Engineer: The target is a DUF1722 domain-containing protein from Paenibacillus.

Target sequence: MNQAPQAIPSHLINDRYWKGTLHLFLNHGKLSRFLTDDFIDLQSARIAGDKLKRISAPWSQSEKFLLNLALHLFNERHKVNLSDMDYLDPHNKALAFEALRLRFG

Starting minibinder: GESAEERYARIIRRAAKSGILNAVLIFLYIWEIRGDLELFRRAFRRVARRDPELARRLREEFARQARENFGLTDEEIEEILRSA

Modelled complex:
């Protein structure tokens, strides 16, 4: 059976659940390494969150927080503690605030 | 340090190795979510300078997605890609 031509679902870009998550992945140096087919399935609109969390075990507290935030904004099953924003430098804090604005604003 | 268009171009090239649509997604993010057409064009030009064949494929695939999934006219697509 021939596979239908691949497409990016149009609502994925306009979906509030994806906007903040994409912002964090595309603008954070560590997270941007994981914008690949191993972790993002565009056809099913899924992110391999549990796999990423396992890989993130040795990451810094700020990196872990930003990953958890990116996953939480996409799927609330991934919980975040907002007090952990205290680990963020000004650049990463601005990323977090903009991701929240994109998701909820 | 690294400019935004340099960073995005690098990320786009990396994403494209795993699949052309991953790279197109990044351009769609810049265009629609960031709403920054000049950053889109600068990032595209940097990709094109380093890898003209990838840029040709990305231009074609972006246009296809814009037309088929976002309903843009050929004129609108050409304006977005102007000078890219």
């Amino acid at each position: 059976m021939n596979q239908a031509p691949q497409a990016i679902p149009s609502h994925l870009i306009n979906d509030r659940y994806w906007k903040g998550t994409l912002h964090l992945f595309l603008n954070h140096g560590k997270l941007s390494r994981f914008l690949t087919d191993d972790f993002i399935d565009l056809q099913s609109a899924r992110i391999a969150g549990d796999k990423l969390k396992r890989i993130s075990a040795p990451w810094s507290q700020s990196e872990k927080f930003l990953l958890n935030l990116a996953l939480h904004l996409f799927n609330e099953r991934h919980k975040v503690n907002l007090s952990d924003m205290d680990y963020l430098d000004p650049h990463n804090k601005a990323l977090a605030f903009e991701a929240l604005r994109l998701r909820f604003g | 340090g690294e400019s935004a268009e340099e960073r995005y171009a690098r990320i786009i090239r990396r994403a494209a190795k795993s699949g052309i649509l991953n790279a197109v997604l990044i351009f769609l993010y810049i265009w629609e979510i960031r709403g920054d057409l000049e950053l889109f064009r600068r990032a595209f030009r940097r990709v094109a300078r380093r890898d003209p064949e990838l840029a040709r494929r990305l231009r074609e695939e972006f246009a296809r997605q814009a037309r088929e999934n976002f309903g843009l006219t050929d004129e609108e697509i050409e304006e977005i890609l102007r000078s890219a």

All structures and binding effects here are computed predictions, not experimental measurements.

The first trial is R13L, in the binder's first helix. What happens?

Analyst: It comes out far ahead in the prediction and becomes the parent sequence. Neither arginine nor leucine has a consistent target contact here. Elsewhere, binder R7 and R10 gain contacts with target S32, while binder S18 and N22 lose hydrogen bonds to target D37. Leucine may stabilize the helix or alter how it sits, but the contacts do not explain so large a gain.

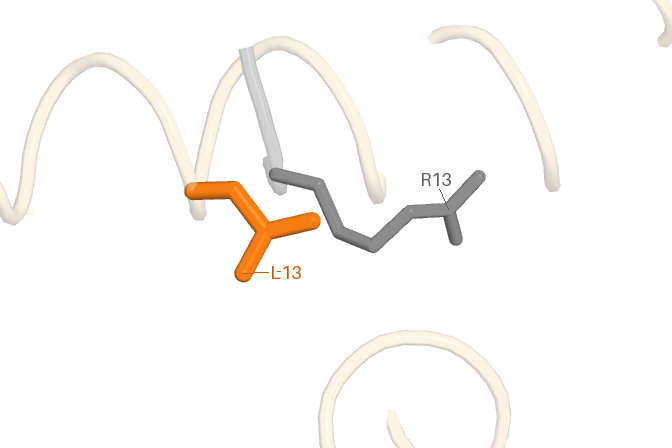
Binder mutation R13L, with the old side chain in gray and the new in orange; target residues, blue in close-ups, are too distant to appear here. Only one of the repeated predictions is pictured each time, with dashes for its possible hydrogen bonds; the text goes by what most predictions agree on, which may be fewer bonds.

Engineer: With L13 in place, what about E32V in the second helix?

Analyst: Computed binding goes down, so E32 stays. The glutamate rests against target I13 and forms a salt bridge with target K19. Valine preserves the packing but has no charge to pair with the lysine, which probably accounts for the loss.

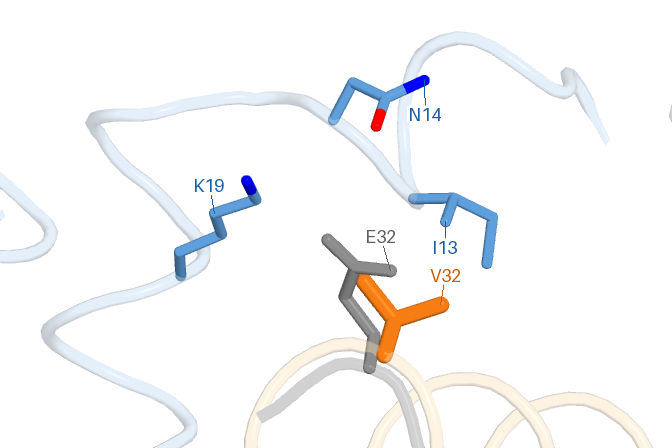
Binder mutation E32V beside target I13, N14 and K19.

Engineer: How does Y8F fare, in the first helix?

Analyst: It comes out behind in the prediction. Both aromatic rings lie against target L26, but only tyrosine has the hydroxyl that hydrogen-bonds to target N27. That bond appears to be worth keeping, although contacts also shift along the binder's second helix.

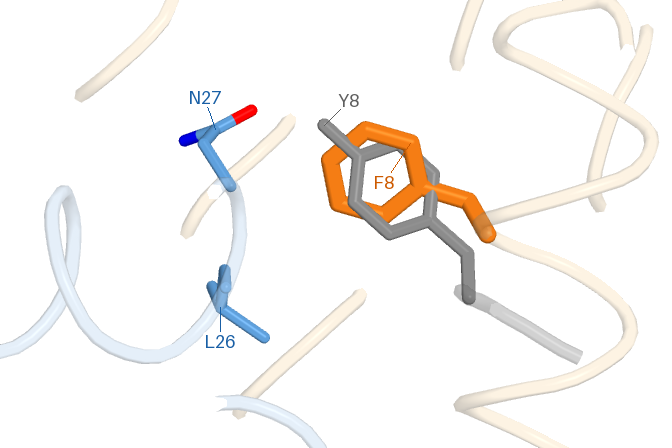
Binder mutation Y8F with target L26 and N27.

Engineer: What does Q65L do in the fourth helix?

Analyst: It is predicted to be severely damaging. Glutamine touches target I8 and hydrogen-bonds to its backbone. Leucine reaches both I8 and I13 of the target, but its side chain cannot form that bond. The likely lesson is that extra nonpolar contact is a poor substitute for a polar partner for this loop's backbone.

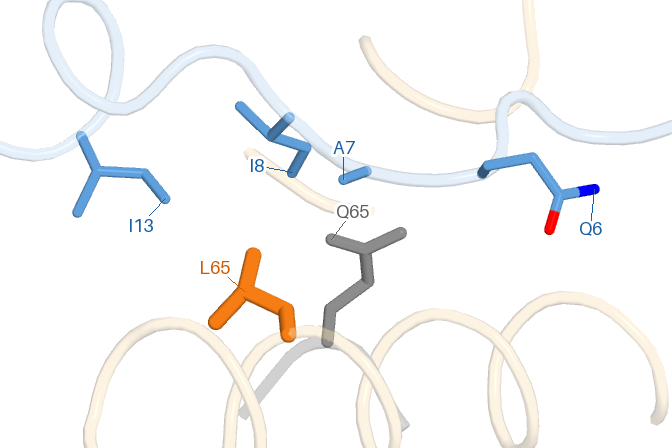
Binder mutation Q65L near target Q6, A7, I8 and I13.

Engineer: And R14W, back in the first helix?

Analyst: Computed binding goes down sharply. Arginine hydrogen-bonds to the backbone of target R33 and leans on T36. Tryptophan spreads across target L35, T36, I40 and L42 and bonds to D37, but binder S18 and N22 lose their hydrogen bonds to target D37 and Q43. The bulky ring may be making its own contacts at its neighbors' expense.

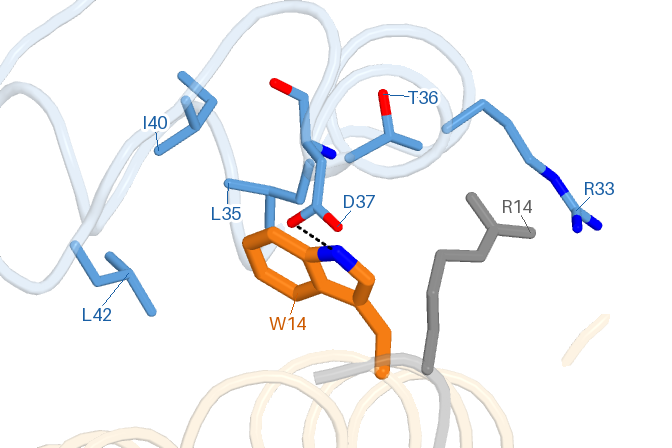
Binder mutation R14W among target R33, L35, T36, D37, I40 and L42.

Engineer: The next trial is L28E, in the second helix. What is the result?

Analyst: The variant falls far behind in the prediction. Leucine sits against target I13, whereas glutamate only grazes it, and binder V24 also loses contact with target I8. A carboxylate is costly to take out of water, so it probably suits this nonpolar patch badly.

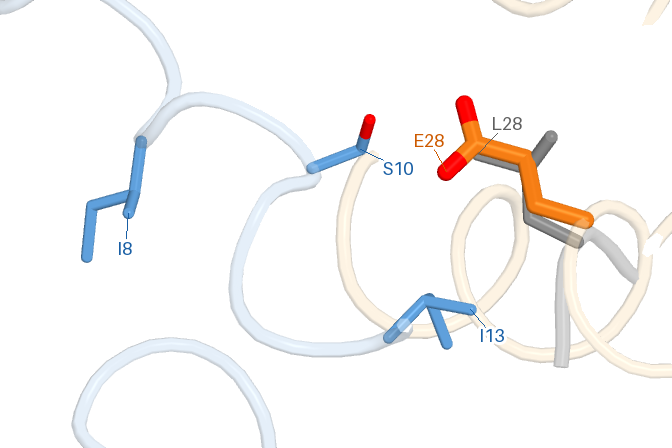
Binder mutation L28E alongside target I8, S10 and I13.

Engineer: What about L28I at the same position?

Analyst: That is predicted to be damaging, though less so, and the parent sequence keeps L28. Isoleucine still meets target I13 and adds P9, but binder V24 comes away from target I8, and binder Y29 from target I13. Shape seems to matter as well as hydrophobicity: branching next to the backbone may disturb the surrounding fit.

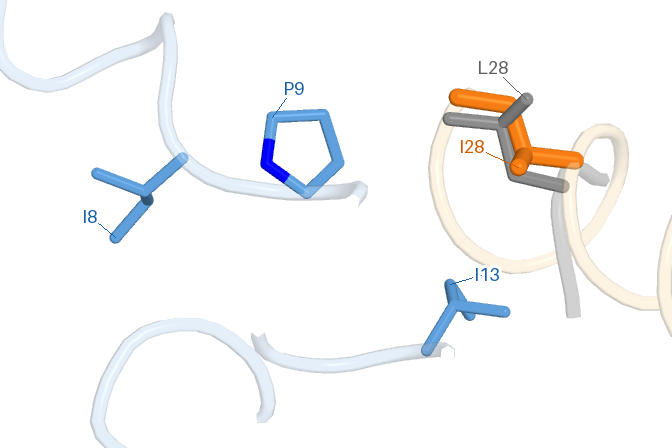
Binder mutation L28I with target I8, P9 and I13.

Engineer: How does R10H in the first helix compare with the parent sequence?

Analyst: It comes out far behind in the prediction. Arginine hydrogen-bonds to target S32 and lies against target R33, despite their like charges. Histidine holds no lasting contact, and binder R7 loses its packing against target N27 and S32. Arginine's reach and hydrogen bonding apparently outweigh any repulsion.

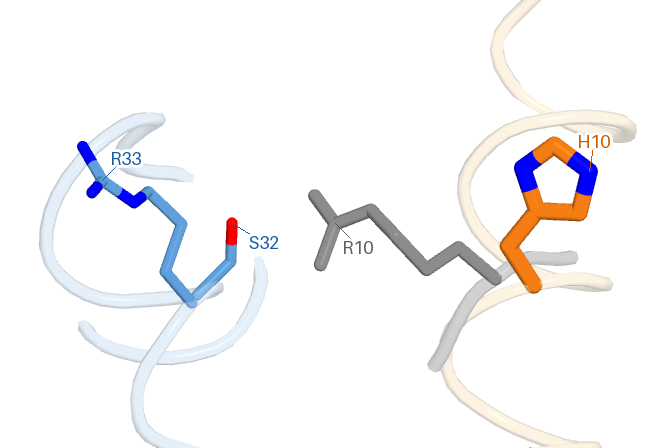
Binder mutation R10H near target S32 and R33.

Engineer: What happens with R14S?

Analyst: It is predicted to be tolerated, with essentially no change, so the parent sequence retains R14. Serine gives up the backbone bond to target R33 and only brushes T36. This suggests that the arginine's contacts are dispensable, and that the trouble with tryptophan comes from the bulk it adds.

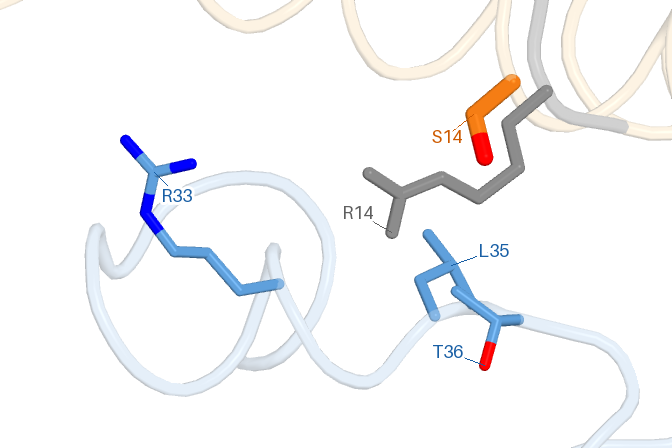
Binder mutation R14S beside target R33, L35 and T36.

Engineer: And R7V, earlier in that helix?

Analyst: Computed binding drops steeply. Arginine hydrogen-bonds to the backbone of target L26 and rests against N27 and S32. The variant cannot be placed reliably on the target, so its contacts are unknown. A short, nonpolar valine presumably cannot replace the arginine's reach or its hydrogen bond.

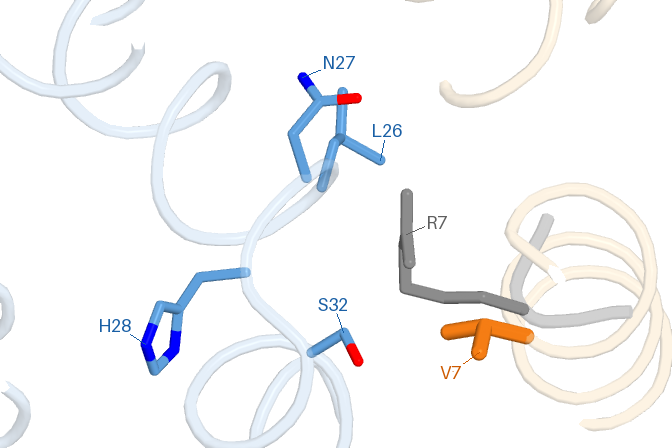
Binder mutation R7V, overlaid on the parent sequence's pose, with target L26, N27, H28 and S32.

Engineer: What does the R10M trial show?

Analyst: The mutation is predicted to be highly damaging. Methionine is long and flexible, yet it keeps neither the bond to target S32 nor the contact with R33. Binder R7 suffers again, this time also losing its backbone bond to target L26. Together with histidine, this suggests that position 10 needs both length and hydrogen-bond donors to help seat the helix.

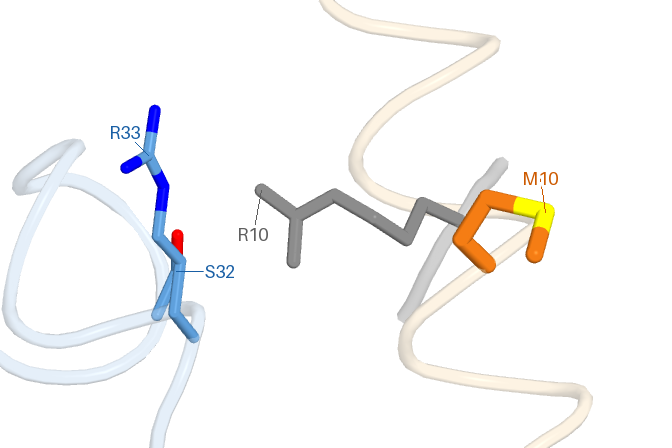
Binder mutation R10M with target S32 and R33.

Engineer: How about L21T, near the start of the second helix?

Analyst: It comes out behind in the prediction. Leucine only skims target Q6, I8 and Q43, while threonine packs against Q6 and hydrogen-bonds to Q43. Farther along the helix, however, binder E32 loses its salt bridge to target K19, and binder I30 and I33 lose packing. The local gain may come with a less favorable placement of the whole helix.

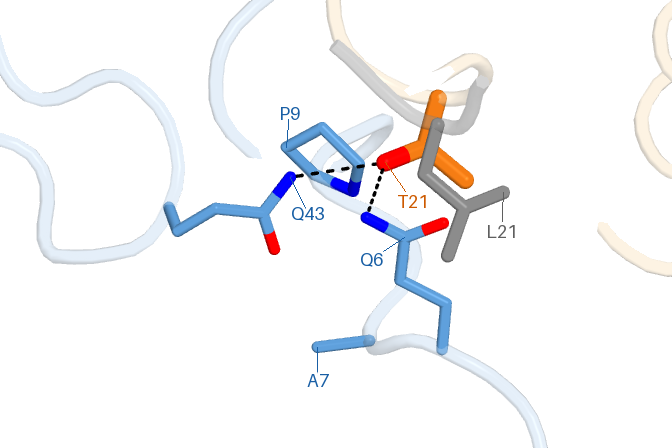
Binder mutation L21T near target Q6, A7, P9 and Q43.

Engineer: What is the effect of N22M, one residue along?

Analyst: Computed binding goes up, and N22M joins R13L in the parent sequence. Asparagine hydrogen-bonds to target Q43, whereas methionine settles against target L35, T36, D37 and L42. Binder S18 also gains packing on target T36 and D37, though binder R7 and R10 lose contacts with target S32. A flexible nonpolar chain probably makes better use of this leucine-lined patch than a short amide does.

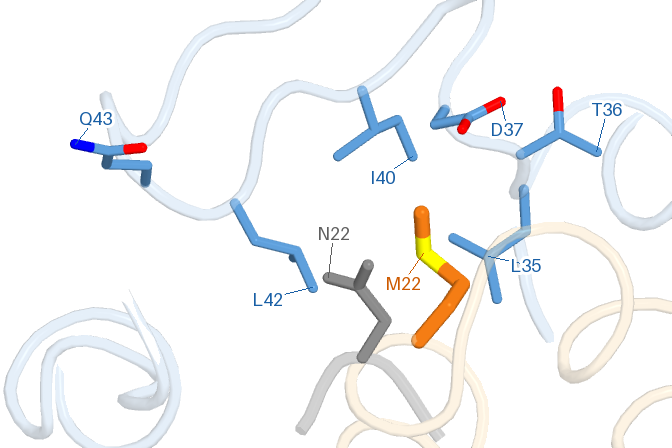
Binder mutation N22M among target L35, T36, D37, I40, L42 and Q43.

Engineer: On that background, how does R34M in the second helix fare?

Analyst: It lands far behind in the prediction. Arginine has only a glancing contact with target N27, and methionine has no persistent one. Binder L25 and L28 lose their packing on target I13, and binder Y29 its bond to target N27. The effect may be indirect, since the contacts at position 34 do not explain its size.

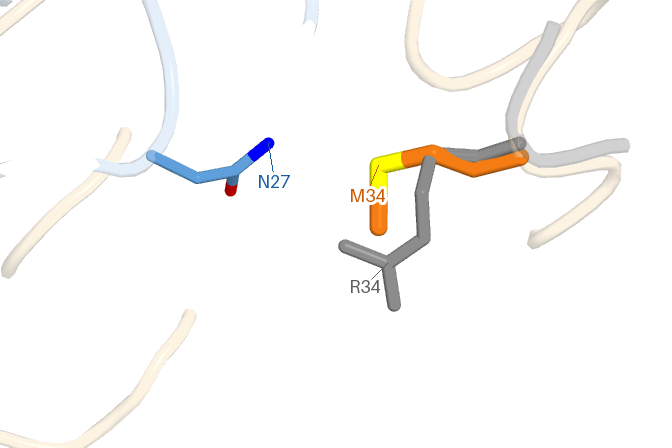
Binder mutation R34M with target N27.

Engineer: What about L21P?

Analyst: It is predicted to be advantageous and is carried forward with R13L+N22M. Proline lies against target Q6 and I8, just as leucine does in this background, while binder R64 and Q65 lose hydrogen bonds to the backbone of target Q6. The contacts therefore do not explain the gain. Proline often fits in a helix's first turn, and its rigid ring may help set the local shape.

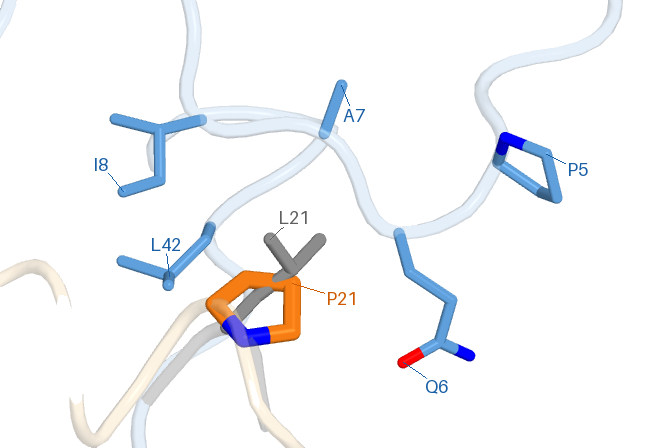
Binder mutation L21P beside target P5, Q6, A7, I8 and L42.

Engineer: How does M22S compare with this new parent sequence?

Analyst: Computed binding goes down by a wide margin. Methionine covers target L35, T36, D37, I40 and L42, while serine scarcely reaches L42 and Q43. Binder S18 also loses contacts with target T36 and D37. As with asparagine, a short polar side chain seems unable to fill this patch.

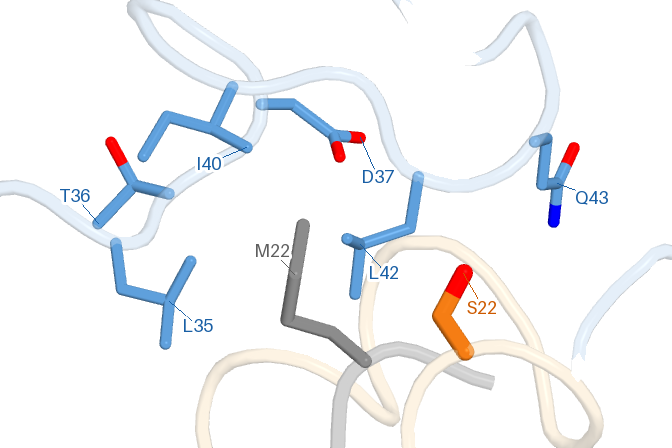
Binder mutation M22S with target L35, T36, D37, I40, L42 and Q43.

Engineer: And I33V, farther along the second helix?

Analyst: Valine comes out behind in the prediction. It touches the same target residues as isoleucine: I13, K19 and L102. Being one carbon smaller, it may fill the space between them less snugly, though the unchanged partners leave that uncertain. Binder M22 also loses contact with target D37.

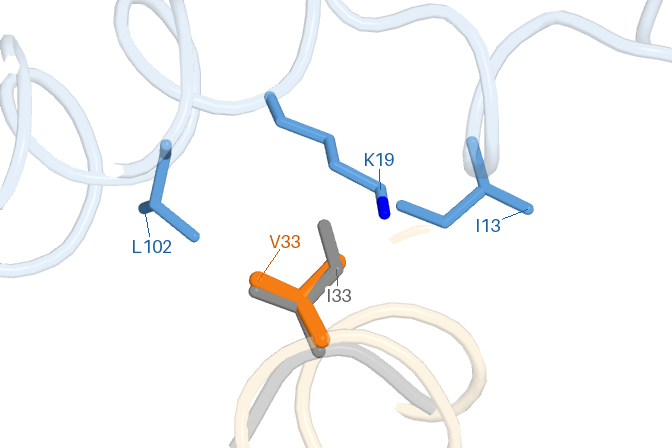
Binder mutation I33V among target I13, K19 and L102.

Engineer: What does I33E do there?

Analyst: It is predicted to be very damaging, so I33 stays. No dependable arrangement of the complex emerges, which leaves glutamate's contacts unknown. Target K19 might seem to invite an acid, but isoleucine also packs against target I13 and L102, and much of a lysine side chain is hydrocarbon. Both substitutions suggest that this site calls for nonpolar bulk.

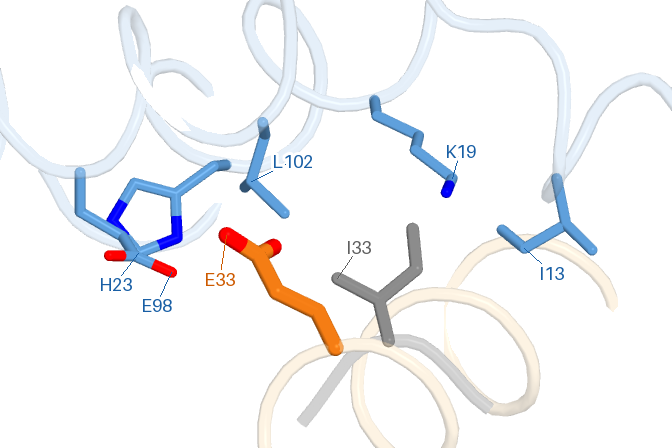
Binder mutation I33E, overlaid on the parent sequence's pose, with target I13, K19, H23, E98 and L102.

Engineer: Which design is best overall?

Analyst: The one carrying R13L+L21P+N22M. It comes out far ahead of the starting design in the prediction, and its interface is modelled with confidence.

Final sequence: GESAEERYARIILRAAKSGIPMAVLIFLYIWEIRGDLELFRRAFRRVARRDPELARRLREEFARQARENFGLTDEEIEEILRSA

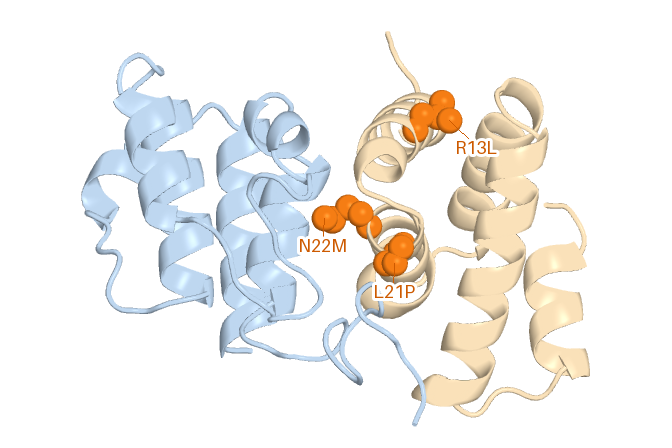
The whole final complex, with the target in pale blue, the binder in pale orange and the side chains changed by R13L+L21P+N22M as orange spheres.

Engineer: So what does this target want from a binder?

Analyst: The predictions favor a well-fitted nonpolar face on the binder's second helix. That means a long, flexible methionine at 22 for the target patch around L35, I40 and L42, leucine at 28 for target I13, and isoleucine at 33 between target I13, K19 and L102. Binder V24, L25, I26 and Y29 also line this face, though no trial tests them.

Around it, they favor polar groups with specific partners: binder R7 for the backbone of target L26, and the hydroxyl of binder Y8 for target N27. Binder R10, E32 and Q65 are also preferred to their tested replacements, although the polar contacts they make in those trials are absent from the final model. Binder L13, P21 and R34 are favored for reasons their direct contacts leave open.

The predictions argue against acids at binder positions 28 and 33, smaller side chains at 22 and 33, altered branching at 28, threonine at 21 and a bulky ring at 14, where serine is tolerated. Added contacts at one residue are a poor guide on their own, so each mutation is best judged by its predicted effect on the whole interface.